Variants of a minibinder against S-adenosylmethionine tRNA ribosyltransferase

The target was a bacterial S-adenosylmethionine tRNA ribosyltransferase, or possibly one domain of it. Its site was mostly helical and mixed acidic side chains with arginines and nonpolar residues.

Target sequence: MNTTDDRIAETLLDLARSRDADSSFCPSDAARALNPDDWRPLLDRVRMVASRLQRDGLISVTQSGKAVDALSAKGPIRLSRPLH

Starting binder, 94 residues: NQNQEQAQAQGMNLGNLPPASKATLKEIRAIATHLSKSNNKKFRRLGRNVLKLIAGGALFLSIRALFRVEWRAIRADLRKKDPAAGRAVDRFLN

The two are predicted to dock like this:
Amino acid sequence: MNTTDDRIAETLLDLARSRDADSSFCPSDAARALNPDDWRPLLDRVRMVASRLQRDGLISVTQSGKAVDALSAKGPIRLSRPLH
Amino acid sequence: NQNQEQAQAQGMNLGNLPPASKATLKEIRAIATHLSKSNNKKFRRLGRNVLKLIAGGALFLSIRALFRVEWRAIRADLRKKDPAAGRAVDRFLN
Repeated sequence: MNTTDDRIAETLLDLARSRDADSSFCPSDAARALNPDDWRPLLDRVRMVASRLQRDGLISVTQSGKAVDALSAKGPIRLSRPLH
Repeated sequence: NQNQEQAQAQGMNLGNLPPASKATLKEIRAIATHLSKSNNKKFRRLGRNVLKLIAGGALFLSIRALFRVEWRAIRADLRKKDPAAGRAVDRFLN
């Protein structure tokens, strides 16, 4: 059965795959897709899962155009399909 | 599915990365190896991508997510053309 983290990971990959190679989205886009009525509590967890997917090469994470770690970066981040 | 979640405590994800059990990883590798040898291009791609994740020490979270997302595109074909593999993937994802 899917955990909350499994649902987040699936949503992140779905969003990344649905975008053009030069498009990005933010953690709130994934949180809203999962729970539009109560998405803010998911934001920290979305960042954590994004960091794990990034570690395994499944998602790219940038801030101001530079690659950053999704969990440790401070401030807004952008998520996208893997570069390359 | 609740009973399967309890029976698969080794795969339980508490927001952290659970350690992969040898049995679960062996089953995933066997499925991916089988798919990687398929005549079907989409099955081969899924198998190869999963094997790359395993070889790189990827988390179960990442492996399950890749399977789940890629599985949607091929599940009807896989169940029809290779029912045993289809059942094995269904067990892993459910």

Structures and outcomes were computed rather than measured, with each change's effect inferred from a predicted interface. Each mutant was made from and compared with the baseline, the best design up to that point. Residues belong to the binder unless marked as the target's.

1. Ala58 to Arg with Arg68 to Tyr was predicted to bind far more weakly than the baseline. Ala58, in a loop, had rested against target Asp56, while Arg68 in helix 4 had formed a salt bridge with target Glu10 and a hydrogen bond with target Asn2. The mutant could not be placed reliably, and neither change could be singled out.

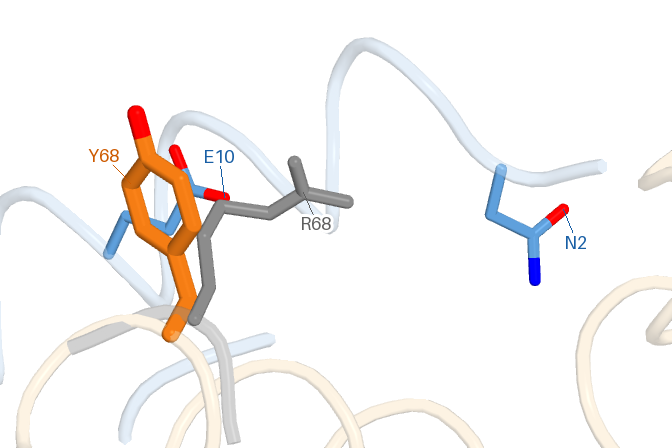
Arg68 to Tyr beside target Asn2 and Glu10, with the old side chain gray, the new one orange and target residues blue. Here and below, any dashes link polar atoms that lie close in one sampled model; only those that persist from model to model count as bonds in the text.

2. Against the baseline, Leu61 to His lost heavily on predicted affinity. This helix 4 leucine had packed against target Asp5, Asp6, Ala9 and Arg52. Histidine instead hydrogen-bonded to target Asp6, and the binder shifted, with Leu66 meeting target Leu58. The polar contact apparently could not replace the leucine's packing.

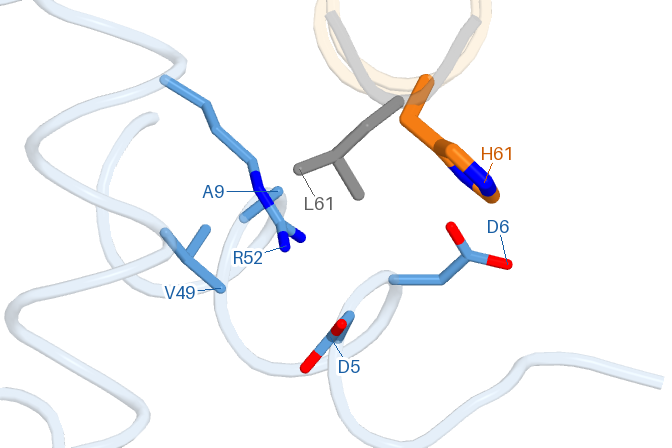
Leu61 to His among target Asp5, Asp6, Ala9, Val49 and Arg52.

3. The modelled interaction of the Asn1 to Leu mutant kept about the strength of the baseline. Neither residue made a lasting contact with the target from this end of the chain, and the change was not kept.

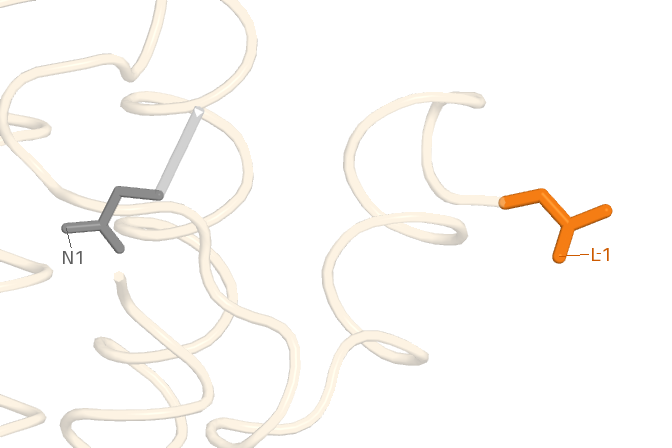
Asn1 to Leu, with the old binder overlaid on the new pose and no target residue nearby.

4. With Ala65 to Ile and Val69 to Asn installed, the design was predicted to be a far inferior binder. In helix 4, Ala65 had sat against target Ala9, and Val69 against target Glu10, Leu13 and Arg17. No dependable pose emerged, so crowding at 65 and polarity at 69 both remained possible causes.

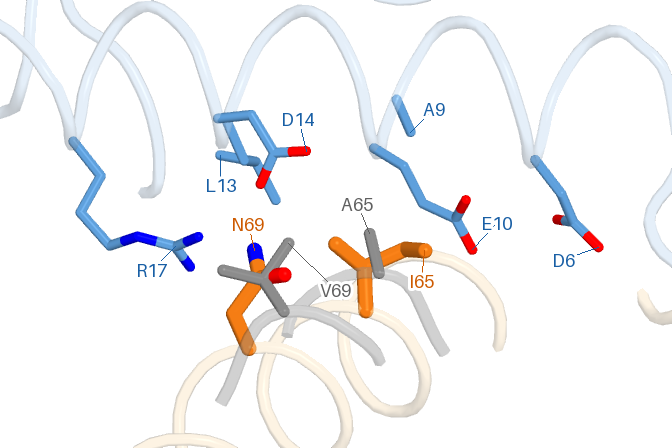
Val69 to Asn and Ala65 to Ile near target Ala9, Glu10, Leu13 and Arg17.

5. Leu53 to Gly with Ser62 to Thr made predicted binding far worse. Leu53 in helix 3 had contacted target Leu58, and Ser62 in helix 4 had hydrogen-bonded to target Asp56. The mutant's placement was uncertain. Glycine may have loosened its helix, or threonine's extra methyl group may have fitted poorly.

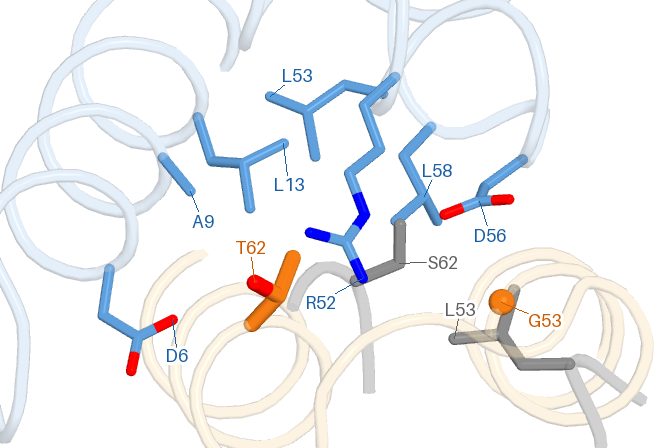
Ser62 to Thr and Leu53 to Gly near target Arg52, Leu53, Asp56 and Leu58.

6. Leu53 to Val was roughly equivalent to the baseline in predicted strength. The shorter side chain only grazed target Leu58, and Leu61 left target Arg52. In possible compensation, Ala65, Leu66 and Val69 gained contact with target Glu10, Leu58 and Asp14, respectively. Leucine was retained.

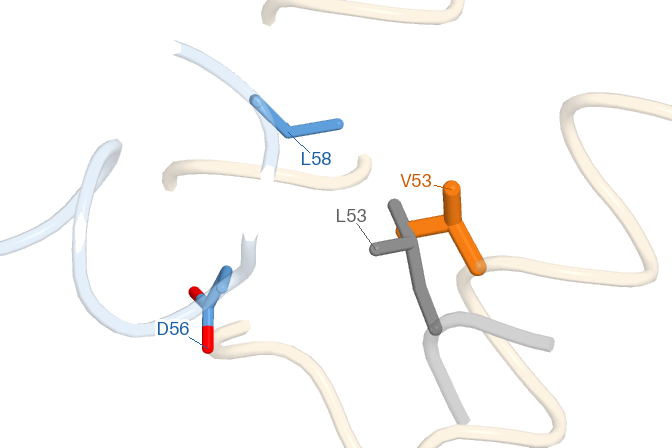
Leu53 to Val beside target Asp56 and Leu58.

7. Against the baseline, Leu59 to Val with Ala65 to Lys lost badly on computed affinity. The loop residue Leu59 had lain against target Arg52 and Arg55, its backbone hydrogen-bonded to target Asp56. Lysine may have been too long for the space beside target Ala9, but no trustworthy pose was available to check this.

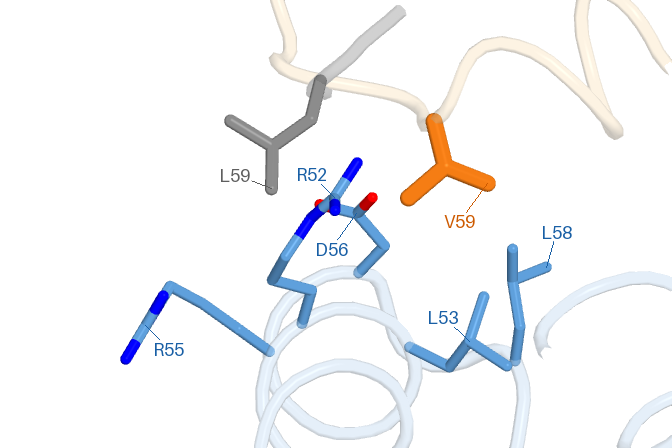
Leu59 to Val near target Arg52, Arg55 and Asp56.

8. The modelled interaction of the Leu66 to Tyr mutant gained strength over the baseline. From helix 4, leucine had scarcely reached target Leu13, whereas tyrosine packed against target Leu58, its larger ring probably covering more nonpolar surface. Val69 moved its packing from target Arg17 to target Asp14, Glu70 settled against that arginine, and Leu61 left target Arg52. This mutant became the baseline.

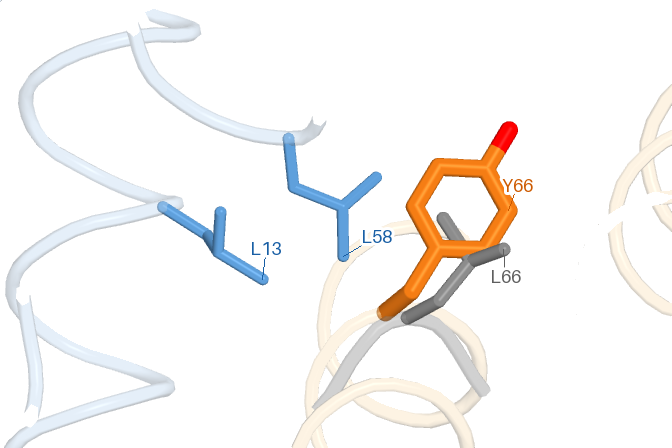
Leu66 to Tyr with target Leu13 and Leu58.

9. With Leu61 to Val and Ala65 to Lys installed, the design was expected to be a much poorer binder. Leu61 had contacted target Asp5, Asp6 and Ala9, and Ala65 target Ala9 and Glu10. The complex could not be modelled with confidence. Valine's shorter reach and lysine's bulk were both plausible causes.

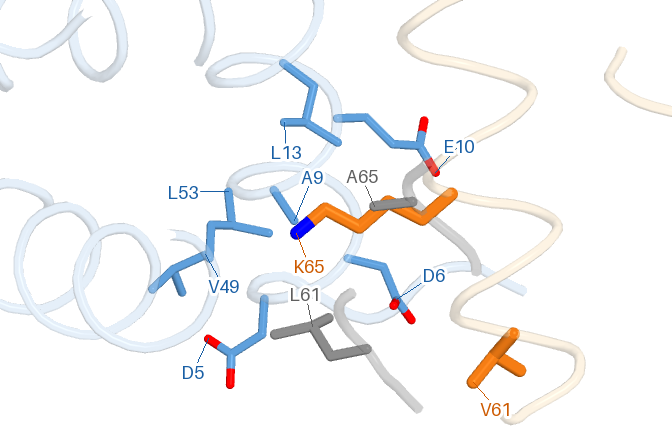
Leu61 to Val and Ala65 to Lys, overlaid on the earlier pose, near target Asp5, Asp6, Ala9 and Glu10.

10. Ala58 to Glu with Tyr66 to Phe made computed binding far worse. The old residues had touched target Asp56 and Leu58, respectively, and the mutant had no reliable placement. Glutamate may have been repelled by the aspartate, although loss of the tyrosine hydroxyl could also have mattered.

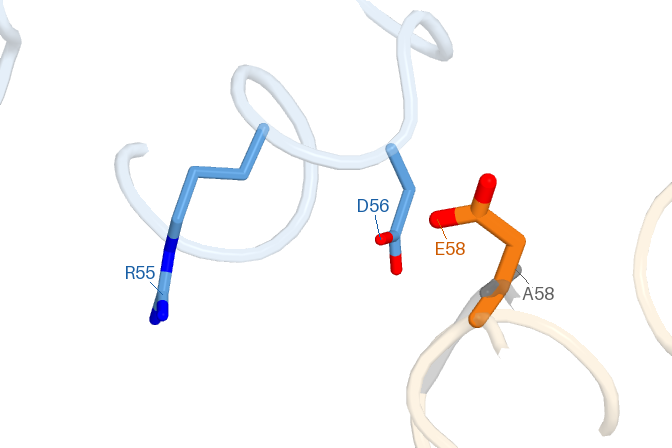
Ala58 to Glu beside target Arg55 and Asp56.

11. Val69 to Ile gave weaker predicted binding than the baseline. Valine had nestled against target Glu10, Leu13 and Asp14, but isoleucine kept only the glutamate contact, and Glu70 stopped packing against target Arg17. Even one extra carbon seemed to disturb the fit.

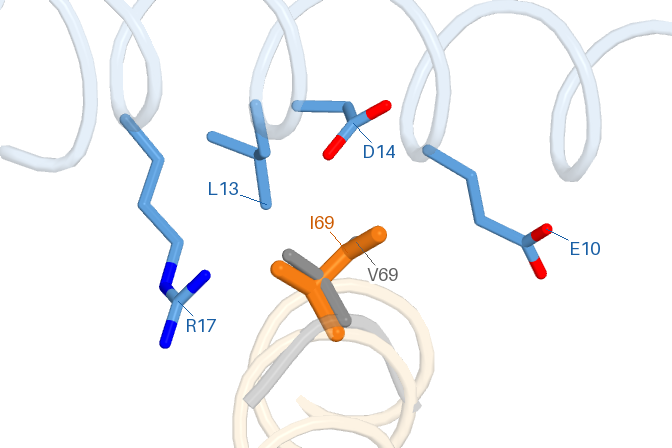
Val69 to Ile among target Glu10, Leu13, Asp14 and Arg17.

12. Against the baseline, Leu59 to Phe with Tyr66 to Arg lost on predicted affinity. Phe59 preserved the contacts with target Arg52, Arg55 and Asp56, and Arg66 still reached target Leu58. Only the packing of Glu70 against target Arg17 disappeared, so the contacts explained little.

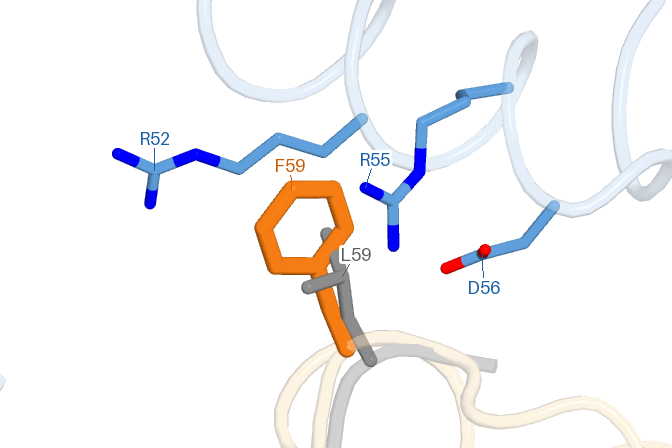
Leu59 to Phe beside target Arg52, Arg55 and Asp56.

13. The modelled interaction of the Ala65 to Tyr mutant lost much strength against the baseline. Alanine had fitted against target Ala9 and Glu10. Tyrosine touched target Ala9 and hydrogen-bonded to target Asp6, but Leu61 lost target Asp5 and Asp6, and Leu59 lost target Arg55. The ring probably wedged its neighbours away from the surface.

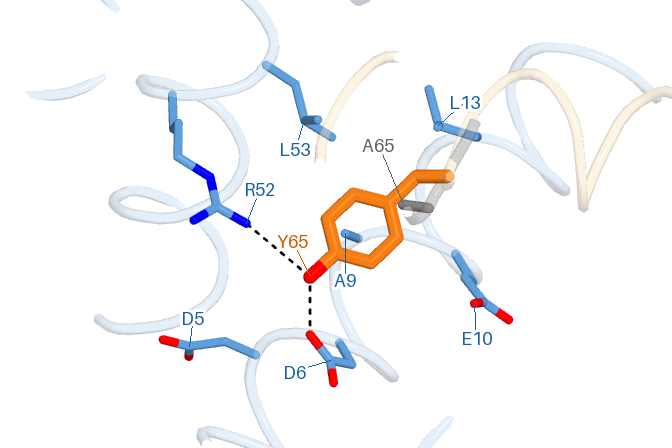
Ala65 to Tyr near target Asp5, Asp6, Ala9 and Glu10.

14. With Leu53 to Phe and Ala58 to Ile installed, the design was predicted to be a far inferior binder. The new residues still met target Leu58 and Asp56, respectively, while Leu59 lost target Arg55. Added bulk may have strained the loop, but the contacts did not account for so large a drop.

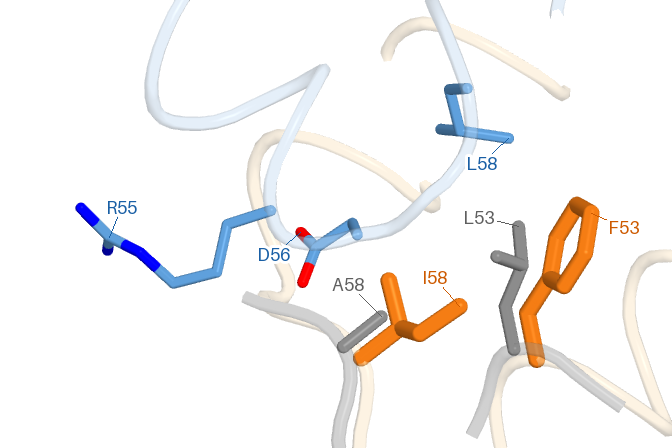
Leu53 to Phe and Ala58 to Ile near target Arg55, Asp56 and Leu58.

15. Ser21 to Asp with Arg68 to Tyr made predicted binding better, and both changes were carried forward. Position 21, in helix 2, had no persistent target contact before or after. Tyr68 kept the packing against target Glu10, although that residue's salt bridges to Arg68 and Arg72 were lost. The contacts did not explain the gain, and neither change could be credited alone. Tolerance of Tyr68 here suggested that Arg58 had been the liability in mutant 1.

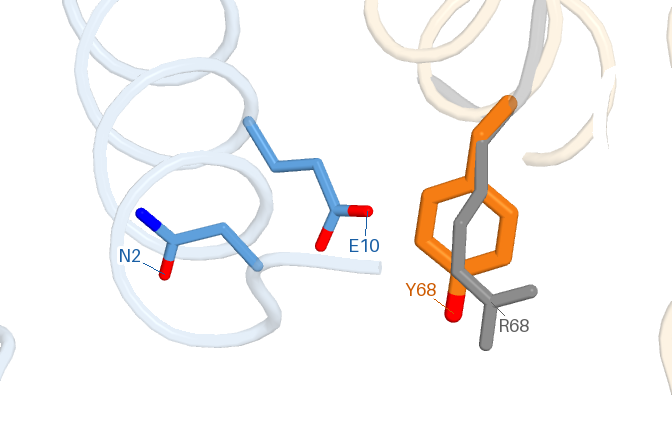
Arg68 to Tyr with target Asn2 and Glu10.

16. Ser62 to Ala was weaker than the baseline in predicted binding. Alanine still touched target Asp56 but lacked the hydroxyl that had hydrogen-bonded to it, the likeliest cause of the decline. Elsewhere, target Glu10 regained Ala65 and its salt bridge to Arg72 but lost Tyr68, and Leu61 lost target Asp6.

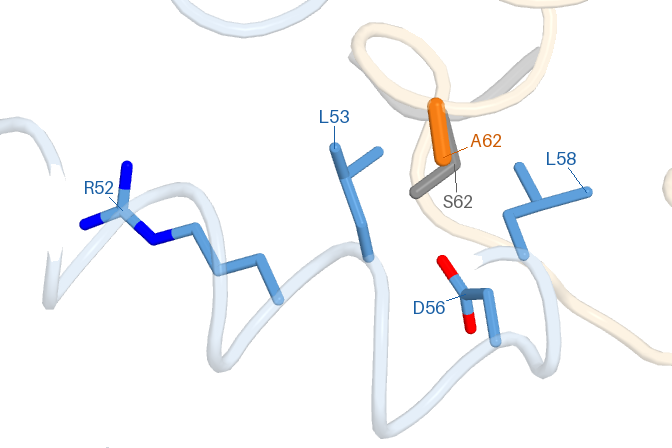
Ser62 to Ala near target Arg52, Leu53, Asp56 and Leu58.

17. Against the baseline, Leu59 to Ala with Trp71 to Leu won on predicted affinity, and both changes were kept. Ala59 gave up packing against target Arg52 and Arg55 but held the backbone hydrogen bond to target Asp56, suggesting that a large side chain was dispensable there. Neither residue at 71 engaged the target steadily. The source of the gain remained unresolved.

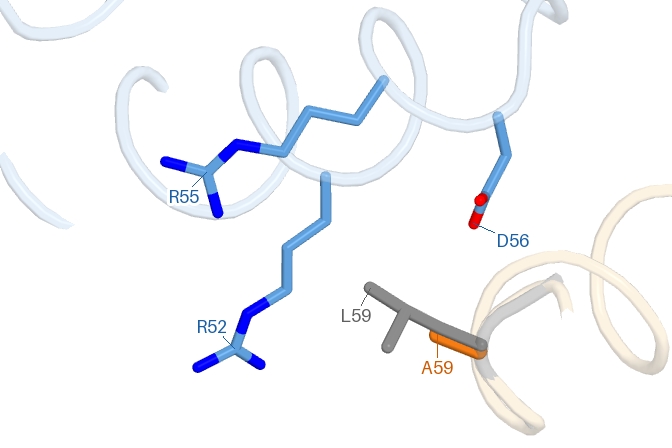
Leu59 to Ala beside target Arg52, Arg55 and Asp56.

18. The modelled interaction of the Leu61 to Ser mutant lost strength against the baseline. Leucine had spanned target Asp5, Asp6, Ala9 and Val49, whereas serine merely brushed target Asp6. The small polar side chain presumably left this partly nonpolar patch uncovered.

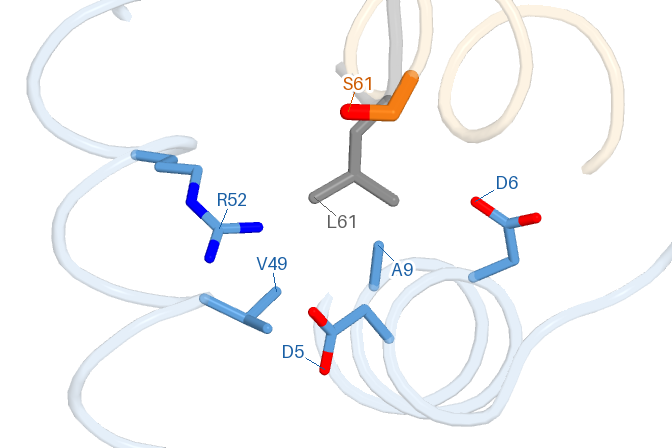
Leu61 to Ser among target Asp5, Asp6, Ala9, Val49 and Arg52.

19. Ala58 to Tyr with Val69 to Ile made predicted binding far worse. Tyr58 stayed against target Asp56, and Ile69 against target Glu10, Leu13 and Asp14, but Leu53 lost target Leu58. Isoleucine alone had cost less on an earlier baseline, so bulk at 58 probably added to the damage.

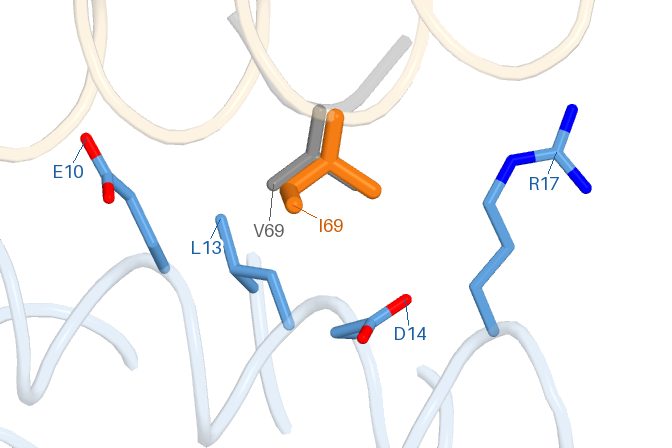
Val69 to Ile with target Glu10, Leu13, Asp14 and Arg17.

Mutant 17 was the best design overall, with a confidently modelled interface and far better predicted binding than the start. It carried Ser21 to Asp, Leu59 to Ala, Leu66 to Tyr, Arg68 to Tyr and Trp71 to Leu.

Final sequence: NQNQEQAQAQGMNLGNLPPADKATLKEIRAIATHLSKSNNKKFRRLGRNVLKLIAGGAAFLSIRAYFYVELRAIRADLRKKDPAAGRAVDRFLN

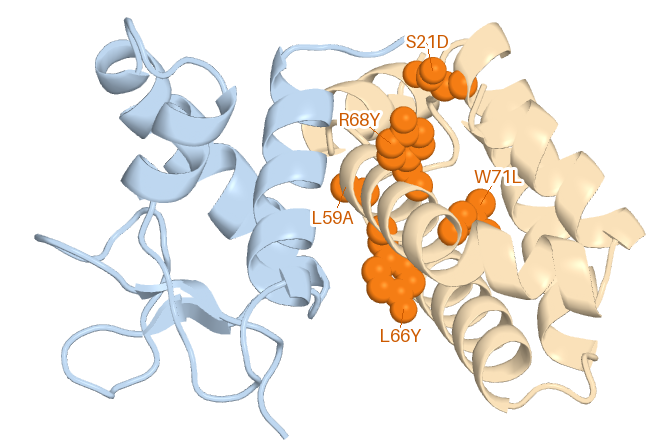
The final complex, with the target pale blue, the binder pale orange and side chains differing from the start as orange spheres.

The predictions favored an interface carried by helix 4 and the loop before it. Its core was closely fitted and nonpolar: leucine at 61 against target Ala9 and Val49, alanine at 65 against target Ala9, and valine at 69 against target Leu13. Tyrosine at 66, the only change that helped when tested alone, joined Leu53 on target Leu58.

Around this core, the favored design met target Asp56 with the Ser62 hydroxyl, the backbone of residue 59 and a small Ala58. Arg64, Glu70 and Arg72 formed salt bridges with target Asp6, Arg17 and Asp14, respectively, although they were never varied. Alanine at 59 and tyrosine at 68 were favored only as members of pairs.

The predictions argued against polar replacements at 61, removal of the hydroxyl at 62, bulk at 65 and isoleucine at 69. Larger residues at 58 also accompanied steep losses in predicted binding every time, though always alongside a second change.